# A minibinder for the ribonuclease P protein

Our target is the protein component of ribonuclease P from Bacillota.

Target sequence: MKHTVPLKQNHEFRRLYSKGRSGVCPYFVIYCRKTGRPVSRLGITTGLKLGNAVKRNRARRRIRELYRTHEGALLPGYDIVIVARARVIYGRYGELERSFDRLVKKLELTRAPKGDKPR

Starting binder: QSAAEFMEAAREGADFYDLAEDTLAAMRRKGELSGLSKEEQKAKFLASLDEKGRKMFQMVVSRMGKDMAMNTISEALDELQ

Folding the sequences together gives this model.
């Protein structure tokens, strides 16, 4: 990732959950909050109920790849946590991509394309 | 607070979201949400929780704040439409 660093310990996490925004799709949950920093910070996690270590690692890898390939379109300066849901493990990657794109747009994590918003 | 603790909170929020989604879907299938406003549906969901569900809700409130906990319920309702 070129513009995002791993989310590390500090009191800023508290602000992410108490004052941030969230969105959901069938594959994952995204929590985010705009910060005053020039770079974004990303955490990716899974619950133990999602499956064994192999399944959890696959889920994490698929989400990281989604983020990595879409990072160029994302606005900088956000703290972001993404929680895998079970469907992300075996969902069609094209559906994961469309869901990710739709969700980051809903959360205003992307630049508004000039022609999209009249609604 | 550590990064691990905040990641655990996010997992608990997603677990509560899963509980809300499953519970609200079952309530909708039984007709228990019909004719209610969104706020009435959230209140009915909360009233329906057993002890385990109430503990999950309170843990999300404690770790992520009440607004995020209530938004989790709102997101579950929106996804069912």
């Amino acid at each position: 990732m070129k513009h995002t660093v791993p989310l590390k310990q500090n009191h800023e996490f508290r602000r992410l959950y108490s004052k941030g925004r969230s969105g959901v799709c069938p594959y994952f949950v995204i929590y985010c909050r705009k910060t005053g920093r020039p770079v974004s910070r990303l955490g990716i996690t899974t619950g133990l109920k999602l499956g064994n270590a192999v399944k959890r690692n696959r889920a994490r890898r698929r989400i990281r790849e989604l983020y990595r390939t879409h990072e160029g379109a994302l606005l900088p300066g956000y703290d972001i946590v993404i929680v895998a849901r079970a469907r992300v493990i075996y969902g069609r990657y094209g559906e994961l991509e469309r869901s990710f794109d739709r969700l980051v747009k809903k959360l205003e994590l992307t630049r508004a394309p000039k022609g999209d918003k009249p609604r | 607070q550590s990064a691990a603790e905040f990641m655990e909170a996010a997992r608990e929020g997603a677990d509560f979201y899963d509980l809300a989604e499953d519970t609200l879907a079952a309530m909708r299938r039984k007709g228990e949400l019909s004719g209610l406003s969104k706020e009435e549906q959230k209140a009915k969901f909360l009233a329906s929780l057993d002890e385990k569900g109430r503990k999950m809700f309170q843990m999300v409130v404690s770790r992520m704040g009440k607004d995020m906990a209530m938004n989790t319920i709102s997101e579950a309702l929106d996804e069912l439409q």

However plausible they look, the structures and binding effects here are all computed, not measured.

## Along the target's strands

We begin with E75Q, in the binder's fourth helix, and it is predicted to improve binding. The glutamate rests against target V24 and forms a salt bridge with target K106. Glutamine gives up that bridge but keeps the packing, and it hydrogen-bonds to target S22 and the V24 backbone, while binder N71 loses its bond to S22. An amide, which both donates and accepts hydrogen bonds, probably suits this strand better. This design becomes our baseline.

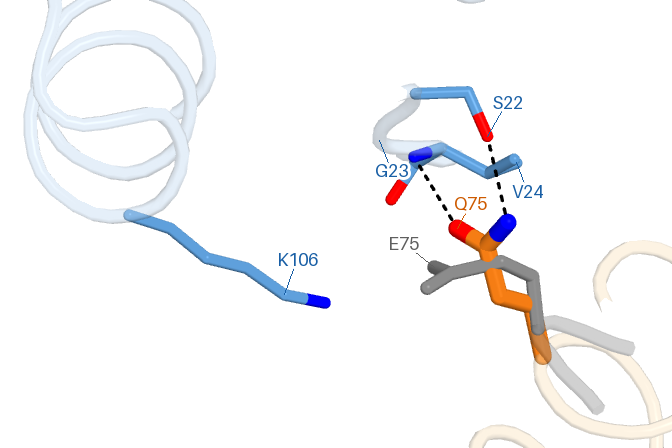
Binder edit E75Q, with the old side chain in gray, the new one in orange, and target S22, G23, V24 and K106 in blue. In every panel, a dashed line is a polar contact in that particular model; a bond that most other predictions lack is treated as absent in the text.

Next, R11E in the first helix leaves predicted binding about the same. Both side chains hydrogen-bond to target T45 and lie against T45 and G47. The contact with target T46 goes, and binder D15 gains a salt bridge to target K49. A positive charge seems dispensable here, but the baseline keeps R11.

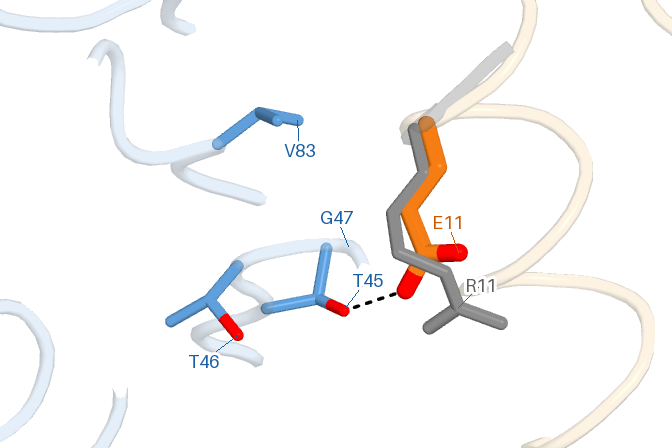
Binder edit R11E beside target T45, T46, G47 and V83.

Now take A3E with A10Y, both in the first helix. The pair is predicted to destabilize the complex severely. In the baseline, binder A3 touches target K8, and binder A10 sits against target Y17 and Y31. The variant cannot be placed reliably, so we have no new contacts to inspect. Tyrosine may crowd those rings, though either edit could be responsible. Both alanines stay.

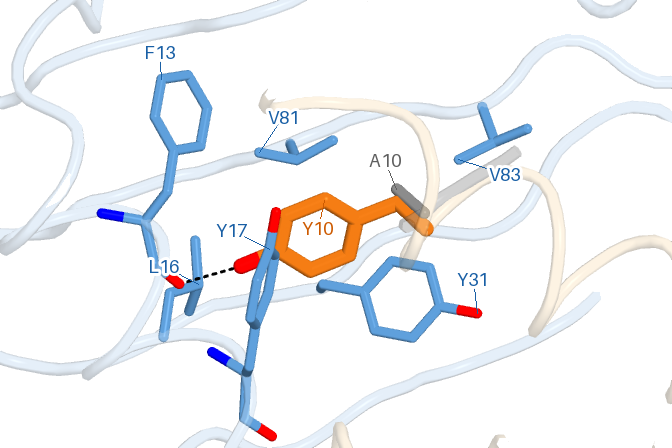
Binder edit A10Y among target F13, Y17, Y31 and V81.

Pairing F6V with A10F is predicted to impair binding greatly, again with no trustworthy arrangement of the two proteins. Binder F6 normally lies against target F13 and Y17, and its backbone hydrogen-bonds to that tyrosine. Removing one ring may leave a gap, and adding another at position 10 may cause a clash. We keep neither edit.

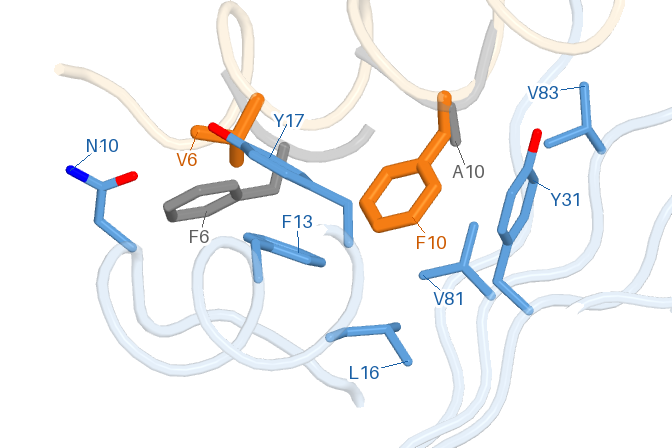
Binder edits F6V and A10F near target F13, Y17, Y31 and V81.

The single edit M7N is predicted to destabilize the complex. Methionine reaches from the first helix to target G43, T45 and V81, whereas asparagine only grazes T45. Binder Q75 gains contacts at target S22 and G23, but apparently too little to replace a long, nonpolar side chain lying across the strands. M7 remains.

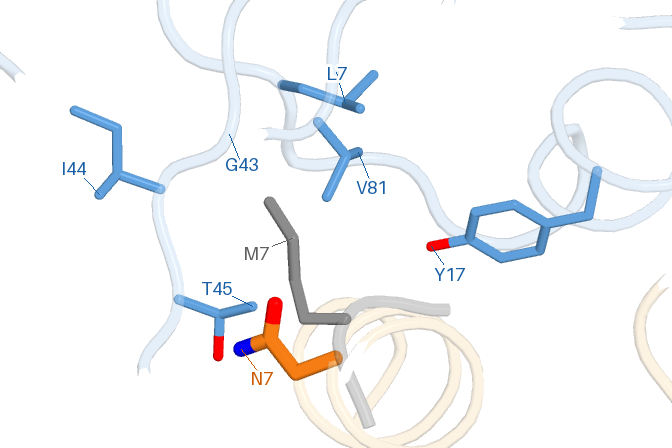
Binder edit M7N facing target G43, I44, T45 and V81.

With R11Q and D15P, the prediction is impaired binding. Glutamine keeps the hydrogen bond to target T45 and adds one to the G47 backbone, while proline loses the aspartate's faint contact with target K49. The binder shifts, and its F6 loses the bond to target Y17 as its A14 leaves target V83. Proline may distort the first helix, although this step does not isolate it. The baseline stands.

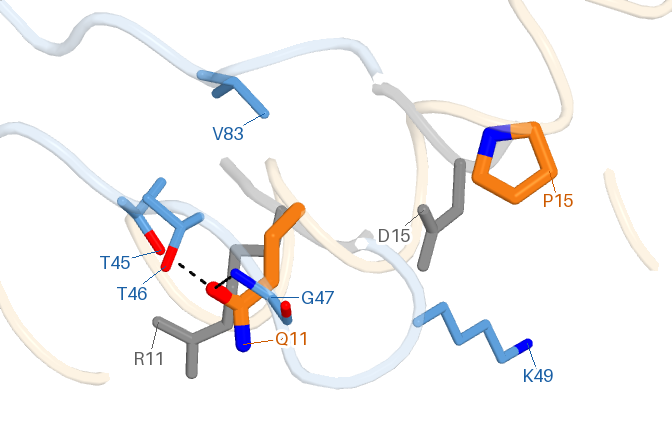
Binder edits R11Q and D15P alongside target T45, T46, G47 and K49.

What about M7G with A10I? Together they are predicted to destabilize the complex sharply, and no dependable pose emerges. Glycine removes the side chain that covers target G43, T45 and V81, and it tends to loosen helices. Isoleucine adds bulk beside target Y17 and Y31. Either could do harm, and both are set aside.

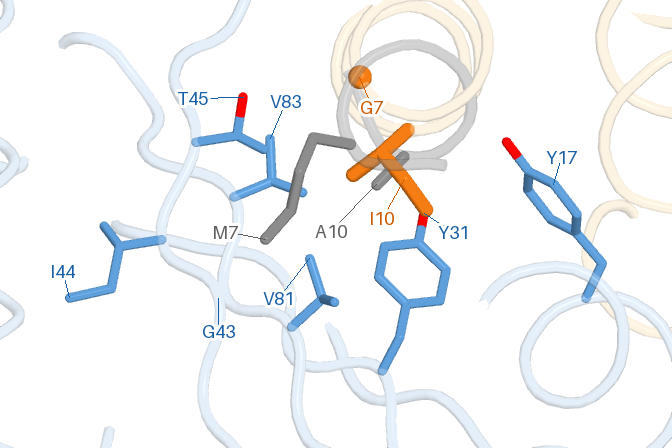
Binder edits M7G and A10I with target Y17, Y31, G43, T45 and V81.

## Around target V24

This step combines L19Y in the first helix with E79M in the fourth, and it is predicted to stabilize the complex. Position 19 makes no lasting target contact before or after. Neither does binder E79, but methionine reaches target V24 and C25. Elsewhere, binder D22 gains a salt bridge to target K49, and binder M68 leaves target Y17. The new nonpolar packing is a plausible contributor, though we cannot separate the edits. Both enter the baseline.

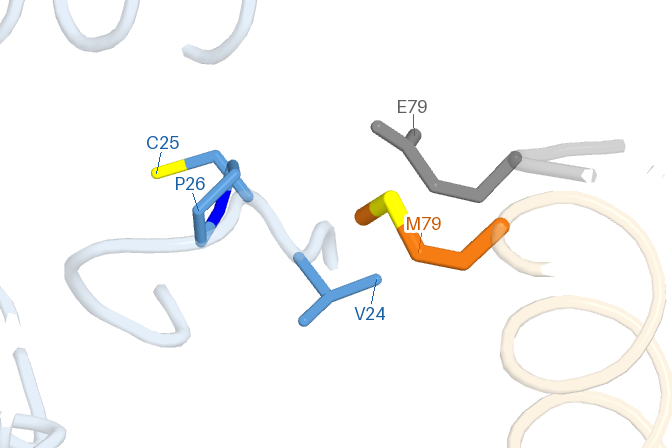
Binder edit E79M next to target V24, C25 and P26.

From there, R63M with M79V is predicted to impair binding. Position 63, in the third helix, only brushes target Y17 with either side chain. Valine at 79 loses the contacts with target V24 and C25, perhaps because it is shorter, and its branching is also less suited to a helix. The cost could lie with either edit, and we carry neither forward.

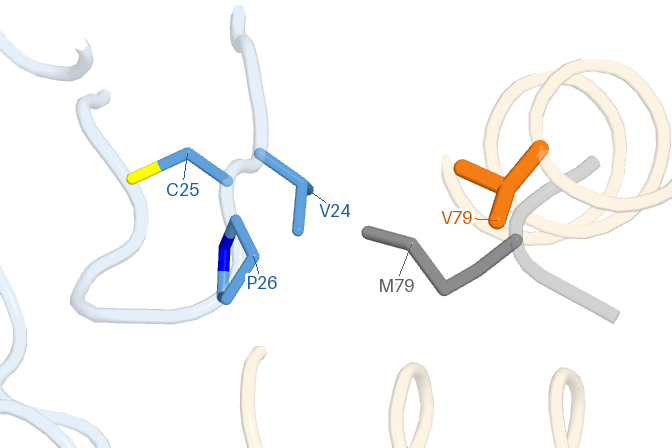
Binder edit M79V next to target V24, C25 and P26.

Then comes the reversal Q75E, which is predicted to destabilize the complex. The salt bridge to target K106 returns, and the hydrogen bonds to target S22 and the V24 backbone disappear. We have now seen this exchange alone in both directions, and both suggest that bonding to the strand is worth more than the charge pair. Q75 stays.

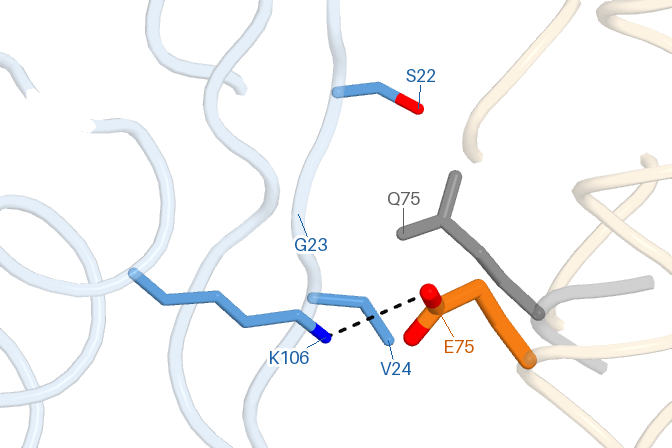
Binder edit Q75E with target S22, G23, V24 and K106.

Combining R11E with M79A is predicted to leave stability essentially unchanged. In this baseline, binder R11 touches only target T46. Glutamate hydrogen-bonds to target T45 and the G47 backbone, and binder D15 pairs with target K49. Alanine, meanwhile, lets go of target V24 and C25. Gains may offset losses, or M79 may matter less than its contacts suggest. The baseline does not move.

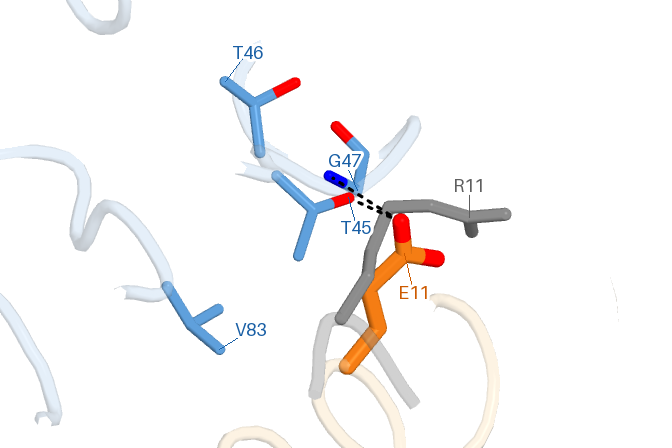
Binder edit R11E near target T45, T46, G47 and V83.

Now to the binder's own Y17, in the first helix. Y17E is predicted to impair binding severely. Tyrosine lies against target V24 and R85, and glutamate keeps only V24. Binder Q75 also loses its bond to the V24 backbone. You might expect an acid to pair with R85, but binder D18 and E21 serve that role from the start. A further negative charge probably makes a poor substitute for packing, and the edit is dropped.

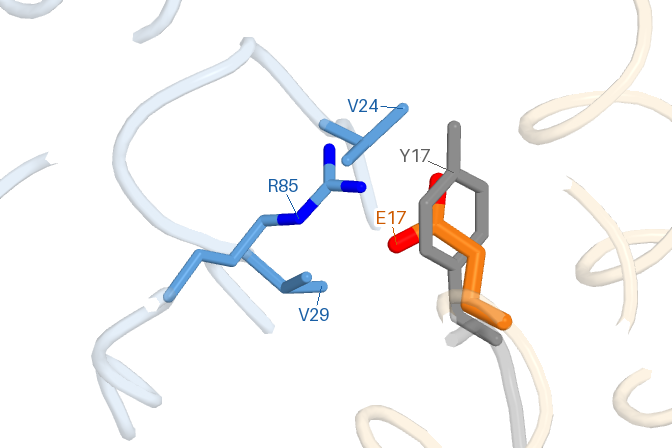
Binder edit Y17E facing target V24, V29 and R85.

## Around target Y31 and V83

Staying in the first helix, we make A14V and Y17L, which together are predicted to improve binding. Valine keeps alanine's contacts with target V29 and V83, though a backbone hydrogen bond to target Y31 goes. Leucine, like tyrosine, meets target V24 and R85, so a ring appears unnecessary. Binder R11 regains target T45 and binder M68 regains target Y17, while contacts with target L48 and K49 are lost. The fit may be snugger, but the contacts alone do not explain the gain. This is our new baseline.

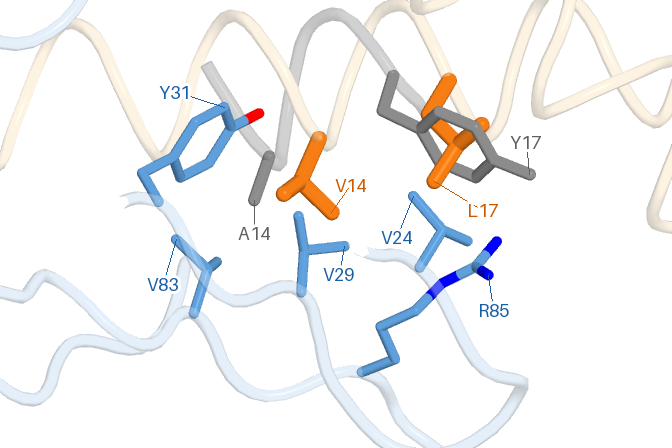
Binder edits A14V and Y17L against target V24, V29, Y31, V83 and R85.

V14A with M64Q makes no appreciable difference to predicted binding. Alanine still touches target V29 and V83 and recovers the backbone bond to target Y31. In the third helix, M64 lies against target Y17 and Y31, while glutamine scarcely reaches Y31. Binder F6 trades target F13 for Y31 and C32, a rearrangement that may compensate. We retain V14 and M64.

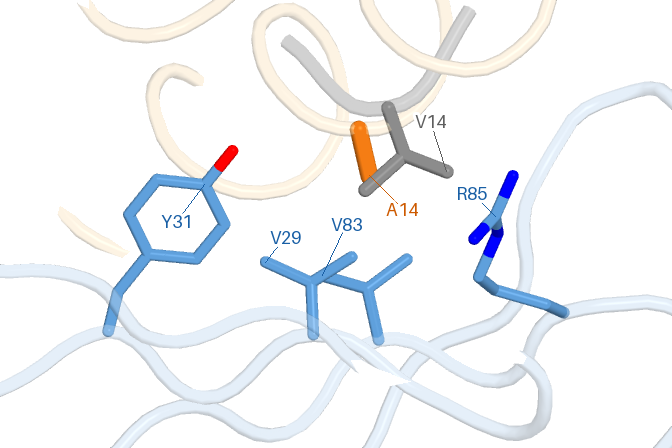
Binder edit V14A beside target V29, Y31, V83 and R85.

Put V14L together with Q75L, and the complex is predicted to be strongly destabilized. Leucine at 14 keeps target V83 but swaps V29 for R85, and binder L17 loses its contact with that arginine, which suggests crowding. Leucine at 75 lies along target S22, G23 and V24 but cannot make glutamine's hydrogen bonds. Both changes may contribute, and neither is kept.

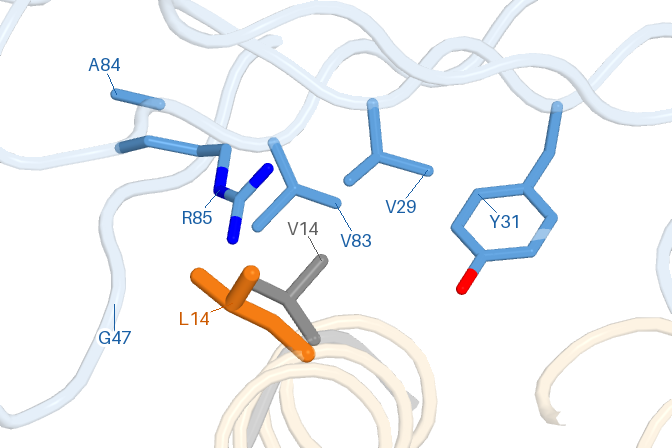
Binder edit V14L among target V29, Y31, V83 and R85.

A10I with M64K is predicted to impair binding by a wide margin. Isoleucine keeps target Y17 and Y31 and adds V81. Lysine leaves target Y31 and hydrogen-bonds to the backbone of target Y17. Around them, binder F6 loses its bond to that tyrosine, and binder M68 loses target Y17 and S22. Extra bulk or a charge beside the rings may be disturbing the neighbors. The baseline holds.

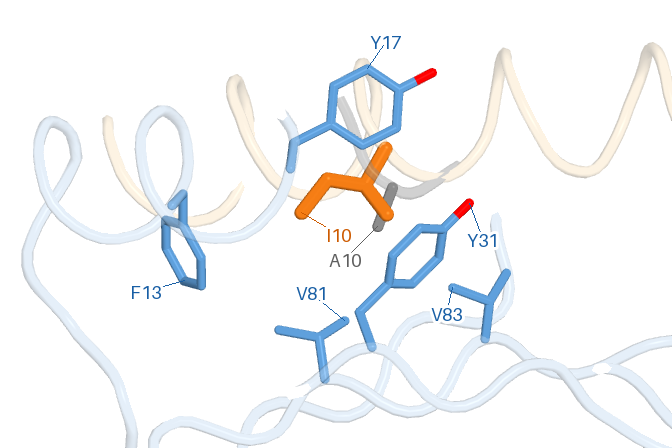
Binder edit A10I among target F13, Y17, Y31, V81 and V83.

## The whole interface

The best design carries A14V, Y17L, L19Y, E75Q and E79M, which together are predicted to improve binding greatly over the start.

Its sequence: QSAAEFMEAAREGVDFLDYAEDTLAAMRRKGELSGLSKEEQKAKFLASLDEKGRKMFQMVVSRMGKDMAMNTISQALDMLQ

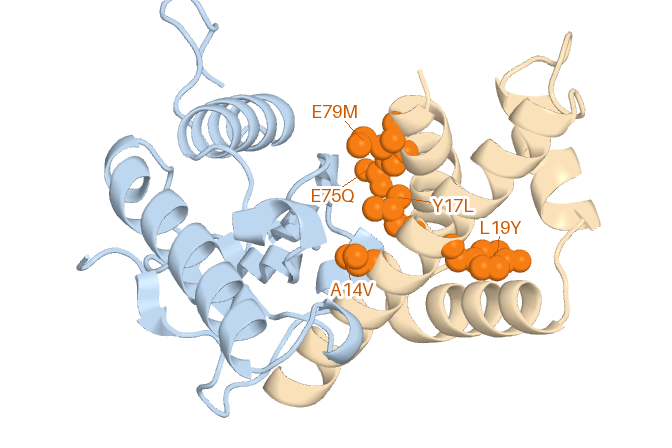
The whole final complex, with the target in pale blue, the binder in pale orange, and side chains that differ from the start as orange spheres.

So what does this target want? The predictions favor a nonpolar face on the binder's first helix: F6 against target F13 and Y17, a long M7 across target G43, T45 and V81, and a small A10 beside target Y17 and Y31. They favor valine or alanine at binder position 14, and leucine or tyrosine at 17, next to the salt bridges from binder D18 and E21 to target R85.

In the fourth helix, the clearest predicted preference is glutamine at 75, hydrogen-bonded to the strand around target S22. Binder methionines 64, 68 and 79 add packing, though none is shown to be essential, and position 11 accepts either charge.

The predictions argue against asparagine at binder position 7 and glutamate at 17 or 75. Less certainly, because these come only in pairs, they also argue against bulk at 10, valine at 6, glycine at 7, proline at 15, and leucine at 14 or 75.